Designing a minibinder against a hemerythrin-like protein

The target is a hemerythrin-like domain-containing protein from Actinomycetota, and the sequence used may be just one domain of it. The binder is a helical minibinder of 91 residues.

Target sequence: MSLVQWSDDLKTGVCGVDCQHKALIRMLSGLYSIAEKSQDREVVSEAASLLADFVVEHFQCEEKTMRDIVYPAYESHKKQHDEFACKVAEIVQHFDESGDNGSLTTSVQSYMVPWLIEHFTKTDKEMAGFIAGGPSGKAA

Starting binder sequence: MSLREVARKILRFFRFSKLMDMTAEEFAEIILAYLIFNNPNYRELMRELKRLVSESDDPEDYRKKLEEAEEYLPEEIRELRRELRRRRRRR

A model of the two together, with the target as the first chain:
Amino acid sequence: MSLVQWSDDLKTGVCGVDCQHKALIRMLSGLYSIAEKSQDREVVSEAASLLADFVVEHFQCEEKTMRDIVYPAYESHKKQHDEFACKVAEIVQHFDESGDNGSLTTSVQSYMVPWLIEHFTKTDKEMAGFIAGGPSGKAA
Amino acid sequence: MSLREVARKILRFFRFSKLMDMTAEEFAEIILAYLIFNNPNYRELMRELKRLVSESDDPEDYRKKLEEAEEYLPEEIRELRRELRRRRRRR
């Protein structure tokens, strides 16, 4: 059963960002499913690690874009990124120490999913709007 | 990140694509996301992936999964390249 699915409502209009967001949504759903079904702690830990790594890489990509375009709200946007990435790392470390699948699925469902949906639909859409309407920017 | 590092990260997803019941299109989206992160040459990336797959713990399964995903990558790559060109000119 899928915890969360990609929908066009999540699109920012920036193709590269939307591609990475779609992948993140799929990985969240996949991690939740693996943690519900698998008794193999190493498989669950590796899936969680893959998600954490992808989150960091995605945020770094957005941050580079924001620096390149001199995005006015860069610092506040990055602060959200840093807080989420830190929390994800804590969640993954907790699983590595405890092996507690239930705690992991709860963290995915109750923290990661709603955080990312809000970030995608508000903070990232603000960035996408600046990219489209900035001094030299045009959405295509 | 080097092209080899990109390919190794993509390789980590083969085991999980089966566990997650990913479609070939979904797996291609993972490959595309890593292209966006690193902007490597598509042909060189696919060549390195194929080399790593041949050395993996399940070469037949990974090769099949990669071949199925390749059907989706040319169109995904065209869309990405159009977006990147627009952002460079329009920023």

The site is mostly helical. On the target, Met27, Ile34, Val43, Ala47, Leu50 and Phe54 offer a nonpolar surface, with basic Lys22 and Arg26 and acidic Glu46, Asp53 and Glu57 around it. The binder meets it mainly with helices 1 and 2, while helix 4 lies near target Cys15. All structures and changes in binding described here are computer predictions, not laboratory measurements. Each variant is made by editing the best design so far and is compared with it.

The first variant is p.Leu19Met + p.Met20Gly, in helix 1. Both original residues rest against target Ile34, and Met20 also touches target Gly30 and hydrogen-bonds through its backbone to target Arg26. Predicted binding is greatly reduced. The binder shifts, neither new residue keeps a stable contact, and binder Arg12 loses its salt bridge to target Asp53. Glycine removes nonpolar surface and tends to loosen helices, a plausible cause, although the edits cannot be separated.

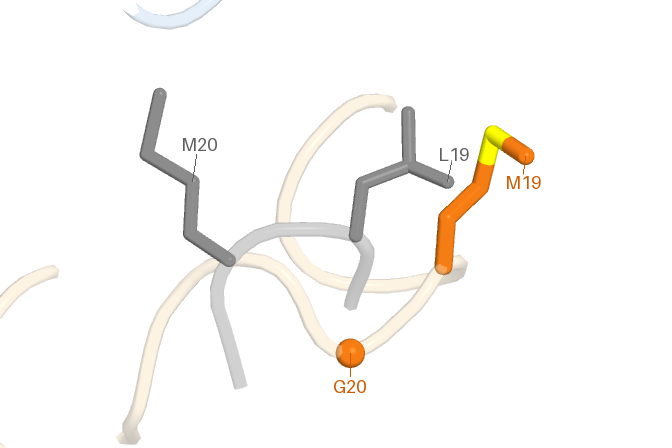
Edits p.Leu19Met + p.Met20Gly, with the old binder laid onto the new pose, old side chains gray and new ones orange; target residues, blue in close-ups, are too distant to be drawn here. Each close-up shows one of several predicted models, with close polar atoms joined by dashes; the text counts only contacts that most of the models share.

In p.Met22His, the edit falls on a loop methionine that lies against target Arg26. This variant underperforms in silico. Histidine only grazes the arginine, and the backbone hydrogen bond from binder Met20 disappears, though binder Glu29 gains a salt bridge to that same arginine. A flexible methionine probably fits alongside it better than a rigid, polar ring.

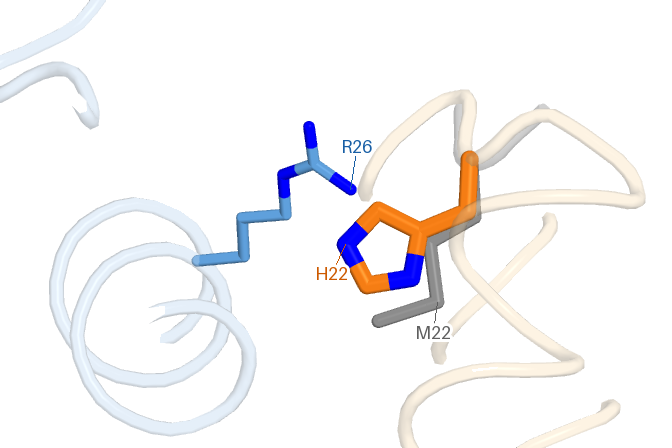
Edit p.Met22His beside target Arg26.

Next comes p.Ala33Asp + p.Arg91Asn. Ala33, in helix 2, sits against target Phe54, and the terminal Arg91 makes a backbone hydrogen bond to target Ser136. The pair comes out far behind in the prediction. No reliable binding arrangement emerges, so the new contacts are unknown. Burying a carboxylate against an aromatic ring would be costly, which makes Asp33 the likelier cause.

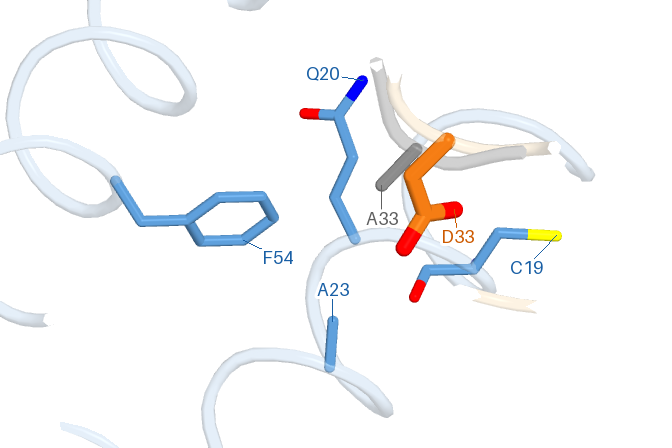
Edit p.Ala33Asp with target Cys19, Gln20, Ala23 and Phe54.

The edit p.Phe13Arg replaces a helix 1 ring that nestles against target Met27 and Leu50. Predicted binding drops sharply. Arginine hydrogen-bonds to the backbone of target Leu50 and touches Phe54, but leaves Met27, and binder Met20 and Met22 lose their links to target Arg26. A new hydrogen bond apparently cannot repay the cost of placing a charge on this nonpolar patch.

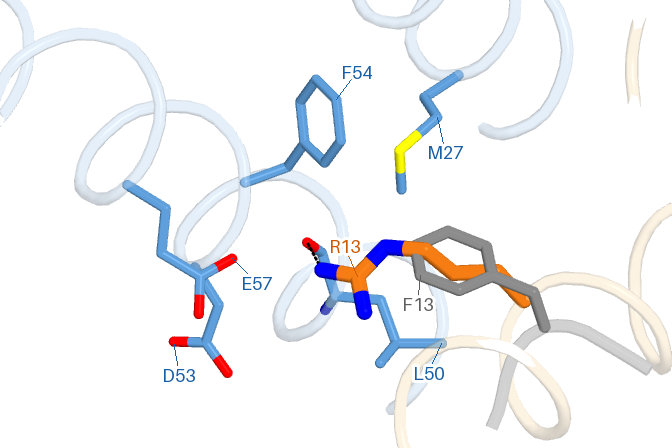
Edit p.Phe13Arg with target Met27, Leu50, Asp53, Phe54 and Glu57.

With p.Met20Trp, a large ring replaces the methionine that touches target Gly30 and Ile34 and bonds to target Arg26 through its backbone. Predicted binding is essentially unchanged. Tryptophan keeps these contacts and adds target Met27, while binder Glu29 parts from target Lys22 and binder Lys9 stops lying against target Glu57. The position seems to have room for extra bulk without profiting from it.

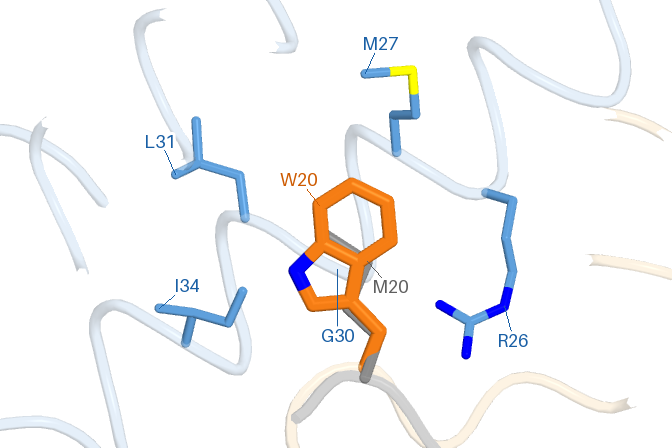
Edit p.Met20Trp with target Arg26, Met27, Gly30, Leu31 and Ile34.

Variant p.Tyr34Met alters a helix 2 tyrosine that leans on target Phe54 and Glu57 and hydrogen-bonds to the latter. It comes out about level in the prediction. Methionine makes only a glancing contact with target Glu57, so the ring and its hydrogen bond appear dispensable, at least with this replacement.

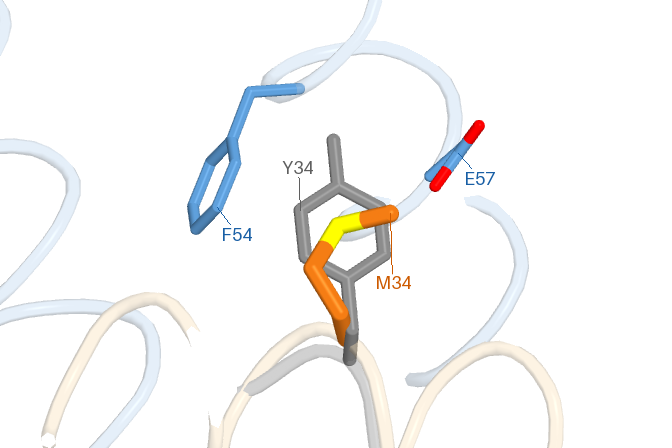
Edit p.Tyr34Met with target Phe54 and Glu57.

In helix 4, p.Arg87Lys changes an arginine that just brushes target Val14 and Thr65. The variant performs much the same in silico. Lysine finds no lasting partner, and exchanging one positive residue for another at the rim presumably disturbs little.

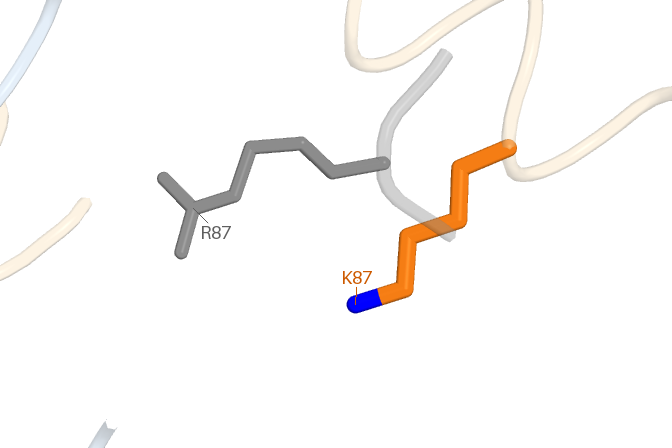
Edit p.Arg87Lys, with the old binder laid onto the new pose and no target residue near enough to draw.

The pair p.Ile30Glu + p.Arg91Gln changes a helix 2 isoleucine seated against target Ala23 and Met27, along with the terminal residue bonded to target Ser136. Predicted binding is much reduced, and no dependable pose is found. Glutamate would bring a charge between nonpolar surfaces, the more plausible explanation, though that edit is not tested alone.

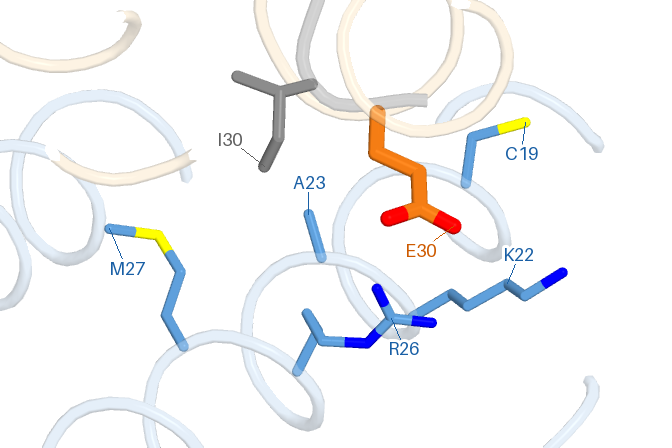
Edit p.Ile30Glu with target Cys19, Lys22, Ala23, Arg26 and Met27.

In p.Arg15Lys + p.Glu26Arg, the helix 1 arginine has only a faint contact with target Glu46, while the helix 2 glutamate lies along target Arg26 and forms a salt bridge with it. The variant comes out behind in the prediction. Lys15 has no consistent contact, and the new arginine sits close to the target's own. Binder Glu29 picks up a salt bridge to target Arg26, but binder Met20 and Met22 lose their hold on it. Repulsion between like charges may contribute.

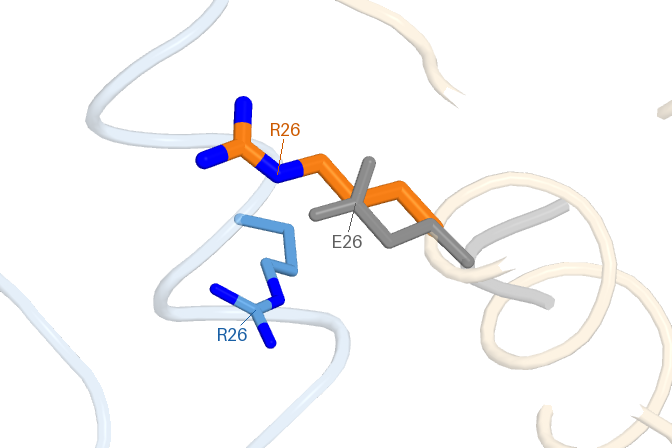
Edit p.Glu26Arg beside target Arg26.

Variant p.Ile36Thr + p.Arg91Glu edits a helix 2 residue touching target Gly16 and Cys19, and again the terminus at target Ser136. Predicted binding stays about the same. Threonine keeps the Gly16 contact and trades Cys19 for a hydrogen bond to target Gln20, while Glu91 makes no regular contact. The terminal bond therefore looks expendable, which supports attributing the earlier losses to Asp33 and Glu30.

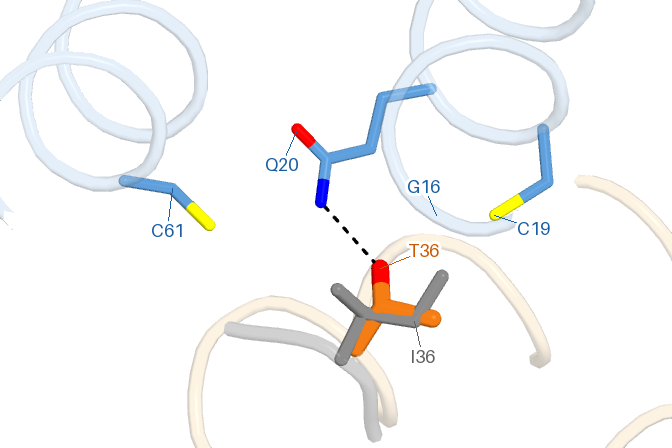
Edit p.Ile36Thr with target Gly16, Cys19, Gln20 and Cys61.

The edit p.Phe13Lys returns to the ring that covers target Met27 and Leu50. It underperforms in silico by a wide margin. Lysine still touches both residues, although the backbone bond from binder Met20 to target Arg26 is lost. As with arginine, the likely problem is a charge in nonpolar surroundings: touching the same neighbors does not mean suiting them.

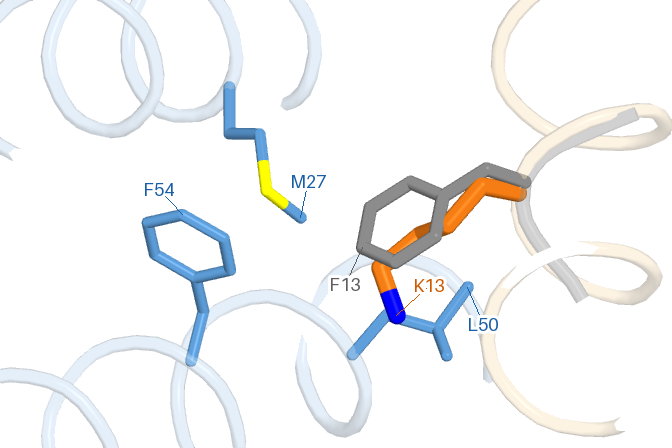
Edit p.Phe13Lys with target Met27, Leu50 and Phe54.

In p.Ala33Gly + p.Phe37Asp, both edits lie in helix 2. Ala33 meets target Phe54, and Phe37 is set among target Gln20, Phe54, Glu57, His58 and Cys61. Predicted binding is reduced. Gly33 only skims target Cys19, and Asp37 only skims target Gln20 and Cys61, while binder Phe13 now reaches target Phe54. Losing the ring's broad contact probably matters, and glycine may also weaken the helix.

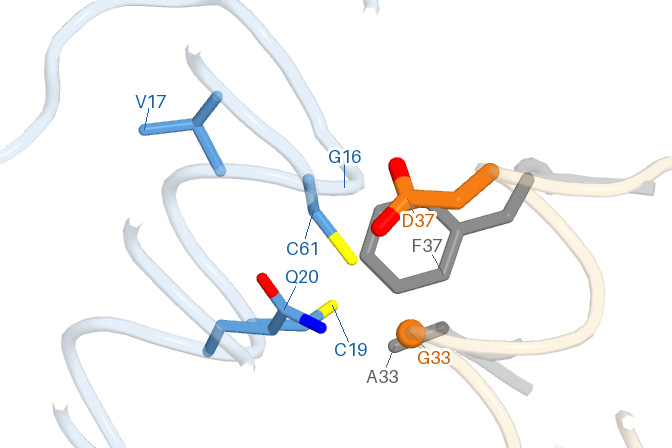
Edits p.Ala33Gly + p.Phe37Asp, with the old binder laid onto the new pose, shown with target Gly16, Val17, Cys19, Gln20 and Cys61.

Variant p.Ala33Leu + p.Phe37Asp changes the same neighbors of target Phe54, this time enlarging the alanine. It falls far behind in the prediction. The binder moves, Leu33 meets target Lys22, and Asp37 meets target Cys15. Binder Glu29 and Leu32 lose target Lys22 and Cys19, respectively. Since this variant differs from the previous one only at position 33, its larger loss suggests that leucine is too bulky there.

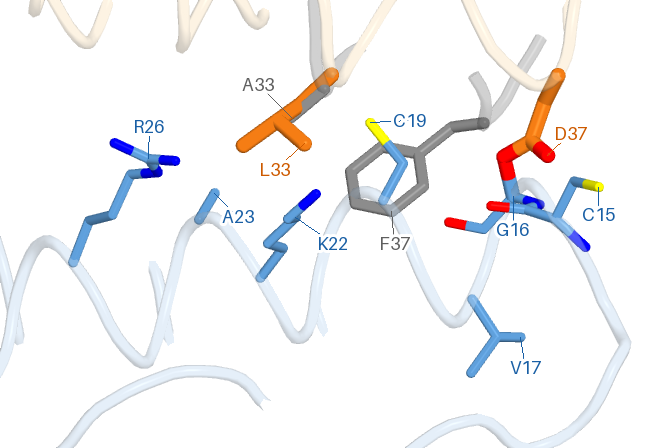
Edits p.Ala33Leu + p.Phe37Asp, with the old binder laid onto the new pose, shown with target Cys15, Gly16, Val17, Cys19, Lys22, Ala23 and Arg26.

Next is p.Phe16His + p.Glu29Tyr. Phe16, in helix 1, spreads over target Val43, Glu46, Ala47 and Leu50, and Glu29, in helix 2, forms a salt bridge with target Lys22. Predicted binding is heavily reduced, with no trustworthy pose to inspect. Histidine may be too polar for its patch, or tyrosine too large for its place, and the result cannot distinguish these possibilities.

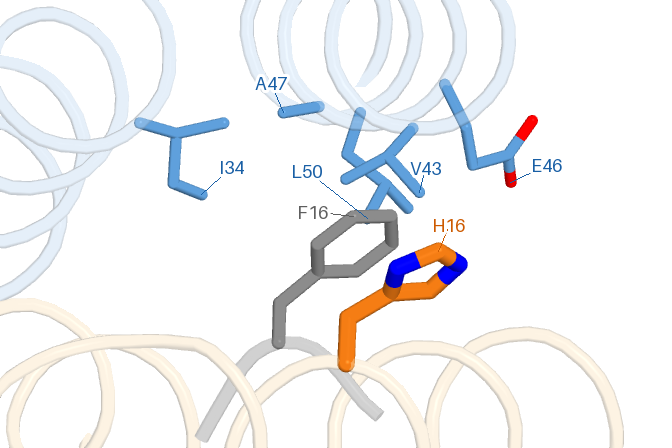
Edit p.Phe16His, with the variant laid onto the earlier design's pose, shown with target Ile34, Val43, Glu46, Ala47 and Leu50.

The pair p.Glu26Val + p.Tyr34Arg replaces the salt-bridge partner of target Arg26 and the tyrosine beside target Phe54 and Glu57. It underperforms in silico. Valine still touches target Arg26, which now pairs with binder Glu29 and loses its bond to the binder Met20 backbone. Arg34 forms a salt bridge with target Glu57. Since the tyrosine has already proved replaceable, losing Glu26 is a reasonable suspect, but arginine could carry its own cost.

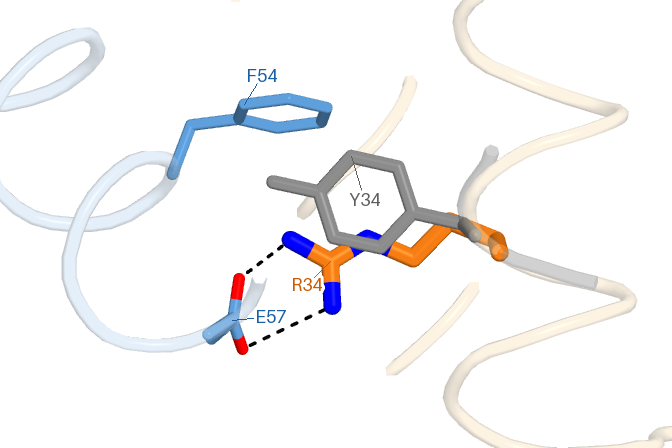
Edit p.Tyr34Arg with target Phe54 and Glu57.

With p.Glu29Lys, the glutamate that rests against target Lys22 and pairs with its charge becomes positive. Predicted binding falls steeply. The new lysine stays against the target's lysine, so repulsion is the likely reason.

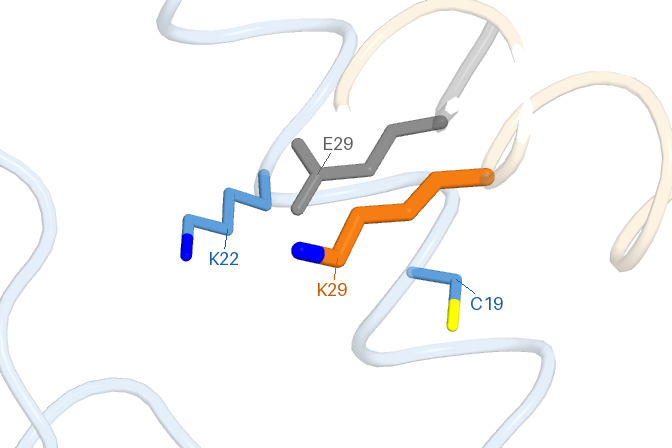
Edit p.Glu29Lys with target Cys19 and Lys22.

With p.Glu29Asp, the same partner of target Lys22 is shortened by one carbon. This variant outperforms the starting design in silico by a wide margin and becomes the best design so far. Aspartate only lightly touches target Cys19 and Lys22, the salt bridge is gone, and binder Lys9 no longer lies against target Glu57. These contacts do not explain the gain. Perhaps a shorter side chain eases the fit while keeping negative charge near a basic region.

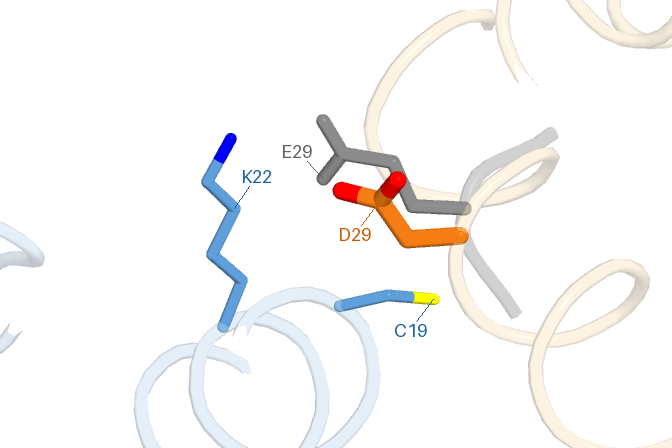
Edit p.Glu29Asp with target Cys19 and Lys22.

On the Asp29 background, p.Glu26Asp + p.Tyr34Leu edits the glutamate paired with target Arg26 and the tyrosine touching target Phe54 and Glu57. The variant comes out far behind in the prediction. Asp26 keeps the salt bridge, while Leu34 hardly reaches target Glu57. Elsewhere, binder Arg12, Phe16 and Ile36 lose target Asp53, Ala47 and Gly16, respectively. The scattered losses suggest a subtly poorer fit, but neither edit can be singled out.

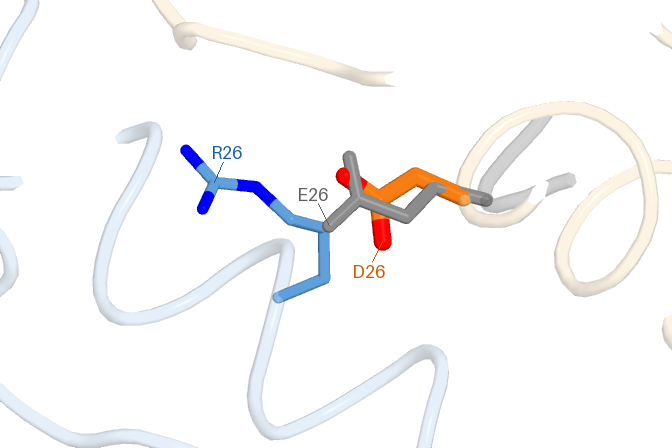
Edit p.Glu26Asp beside target Arg26.

Also built on Asp29 is p.Phe16Val + p.Leu80Tyr. Phe16 covers target Val43, Glu46, Ala47 and Leu50, whereas Leu80, in helix 4, only brushes target Cys15 and Gly16. Predicted binding is improved, and both edits are carried forward. Valine keeps target Ala47 and Leu50, and binder Leu19 now reaches target Val43. Tyr80 settles against target Gly16, which binder Ile36 leaves, and binder Lys9 replaces Arg12 as the partner of target Asp53. A smaller residue may let helix 1 sit better, or the tyrosine may anchor helix 4; the gain belongs to the pair.

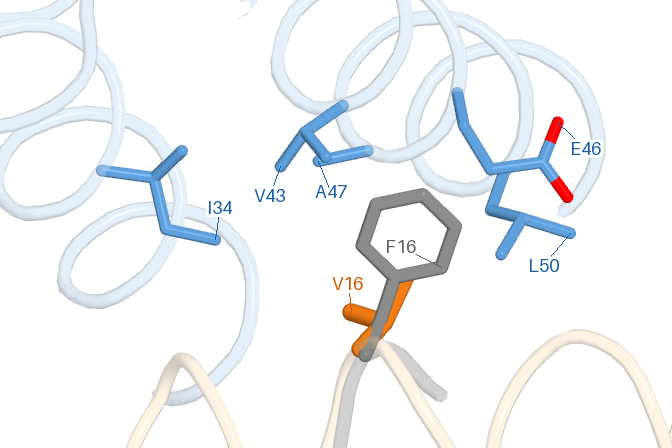
Edit p.Phe16Val with target Ile34, Val43, Glu46, Ala47 and Leu50.

The best design overall is therefore p.Phe16Val + p.Glu29Asp + p.Leu80Tyr. It far outperforms the starting design in silico, and its interface is predicted with confidence.

Final binder sequence: MSLREVARKILRFFRVSKLMDMTAEEFADIILAYLIFNNPNYRELMRELKRLVSESDDPEDYRKKLEEAEEYLPEEIREYRRELRRRRRRR

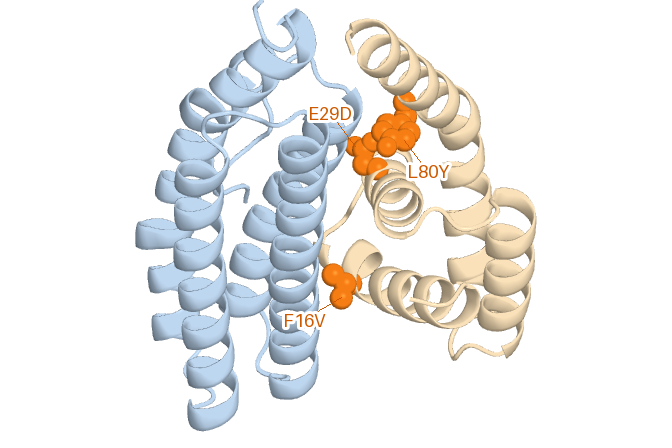
The whole final complex, with the target pale blue, the binder pale orange and the side chains that differ from the start shown as orange spheres.

For this target, the predictions favor a nonpolar center. The clearest case is binder Phe13 against target Met27 and Leu50, where both positive replacements do badly. Evidence from paired edits also supports nonpolar Ile30, a small alanine at 33 against target Phe54, and an aromatic ring at 37 near target Phe54 and His58. Binder Leu19 and Met20 cover target Ile34, with room for tryptophan at 20. Valine suffices at 16, at least alongside Tyr80, while positions 34, 36, 87 and 91 tolerate some change.

Around that center, the predictions favor complementary charge. Binder Lys9 and Arg12 face the target's acidic Glu46, Asp53 and Glu57. Target Arg26 is best served by binder Glu26, Met22 and the backbone of Met20, and near target Lys22 the preferred residue is a short, acidic Asp29, even without a salt bridge. The things to avoid are charges in the nonpolar center, bulk at position 33, and positive side chains facing target Lys22 or Arg26.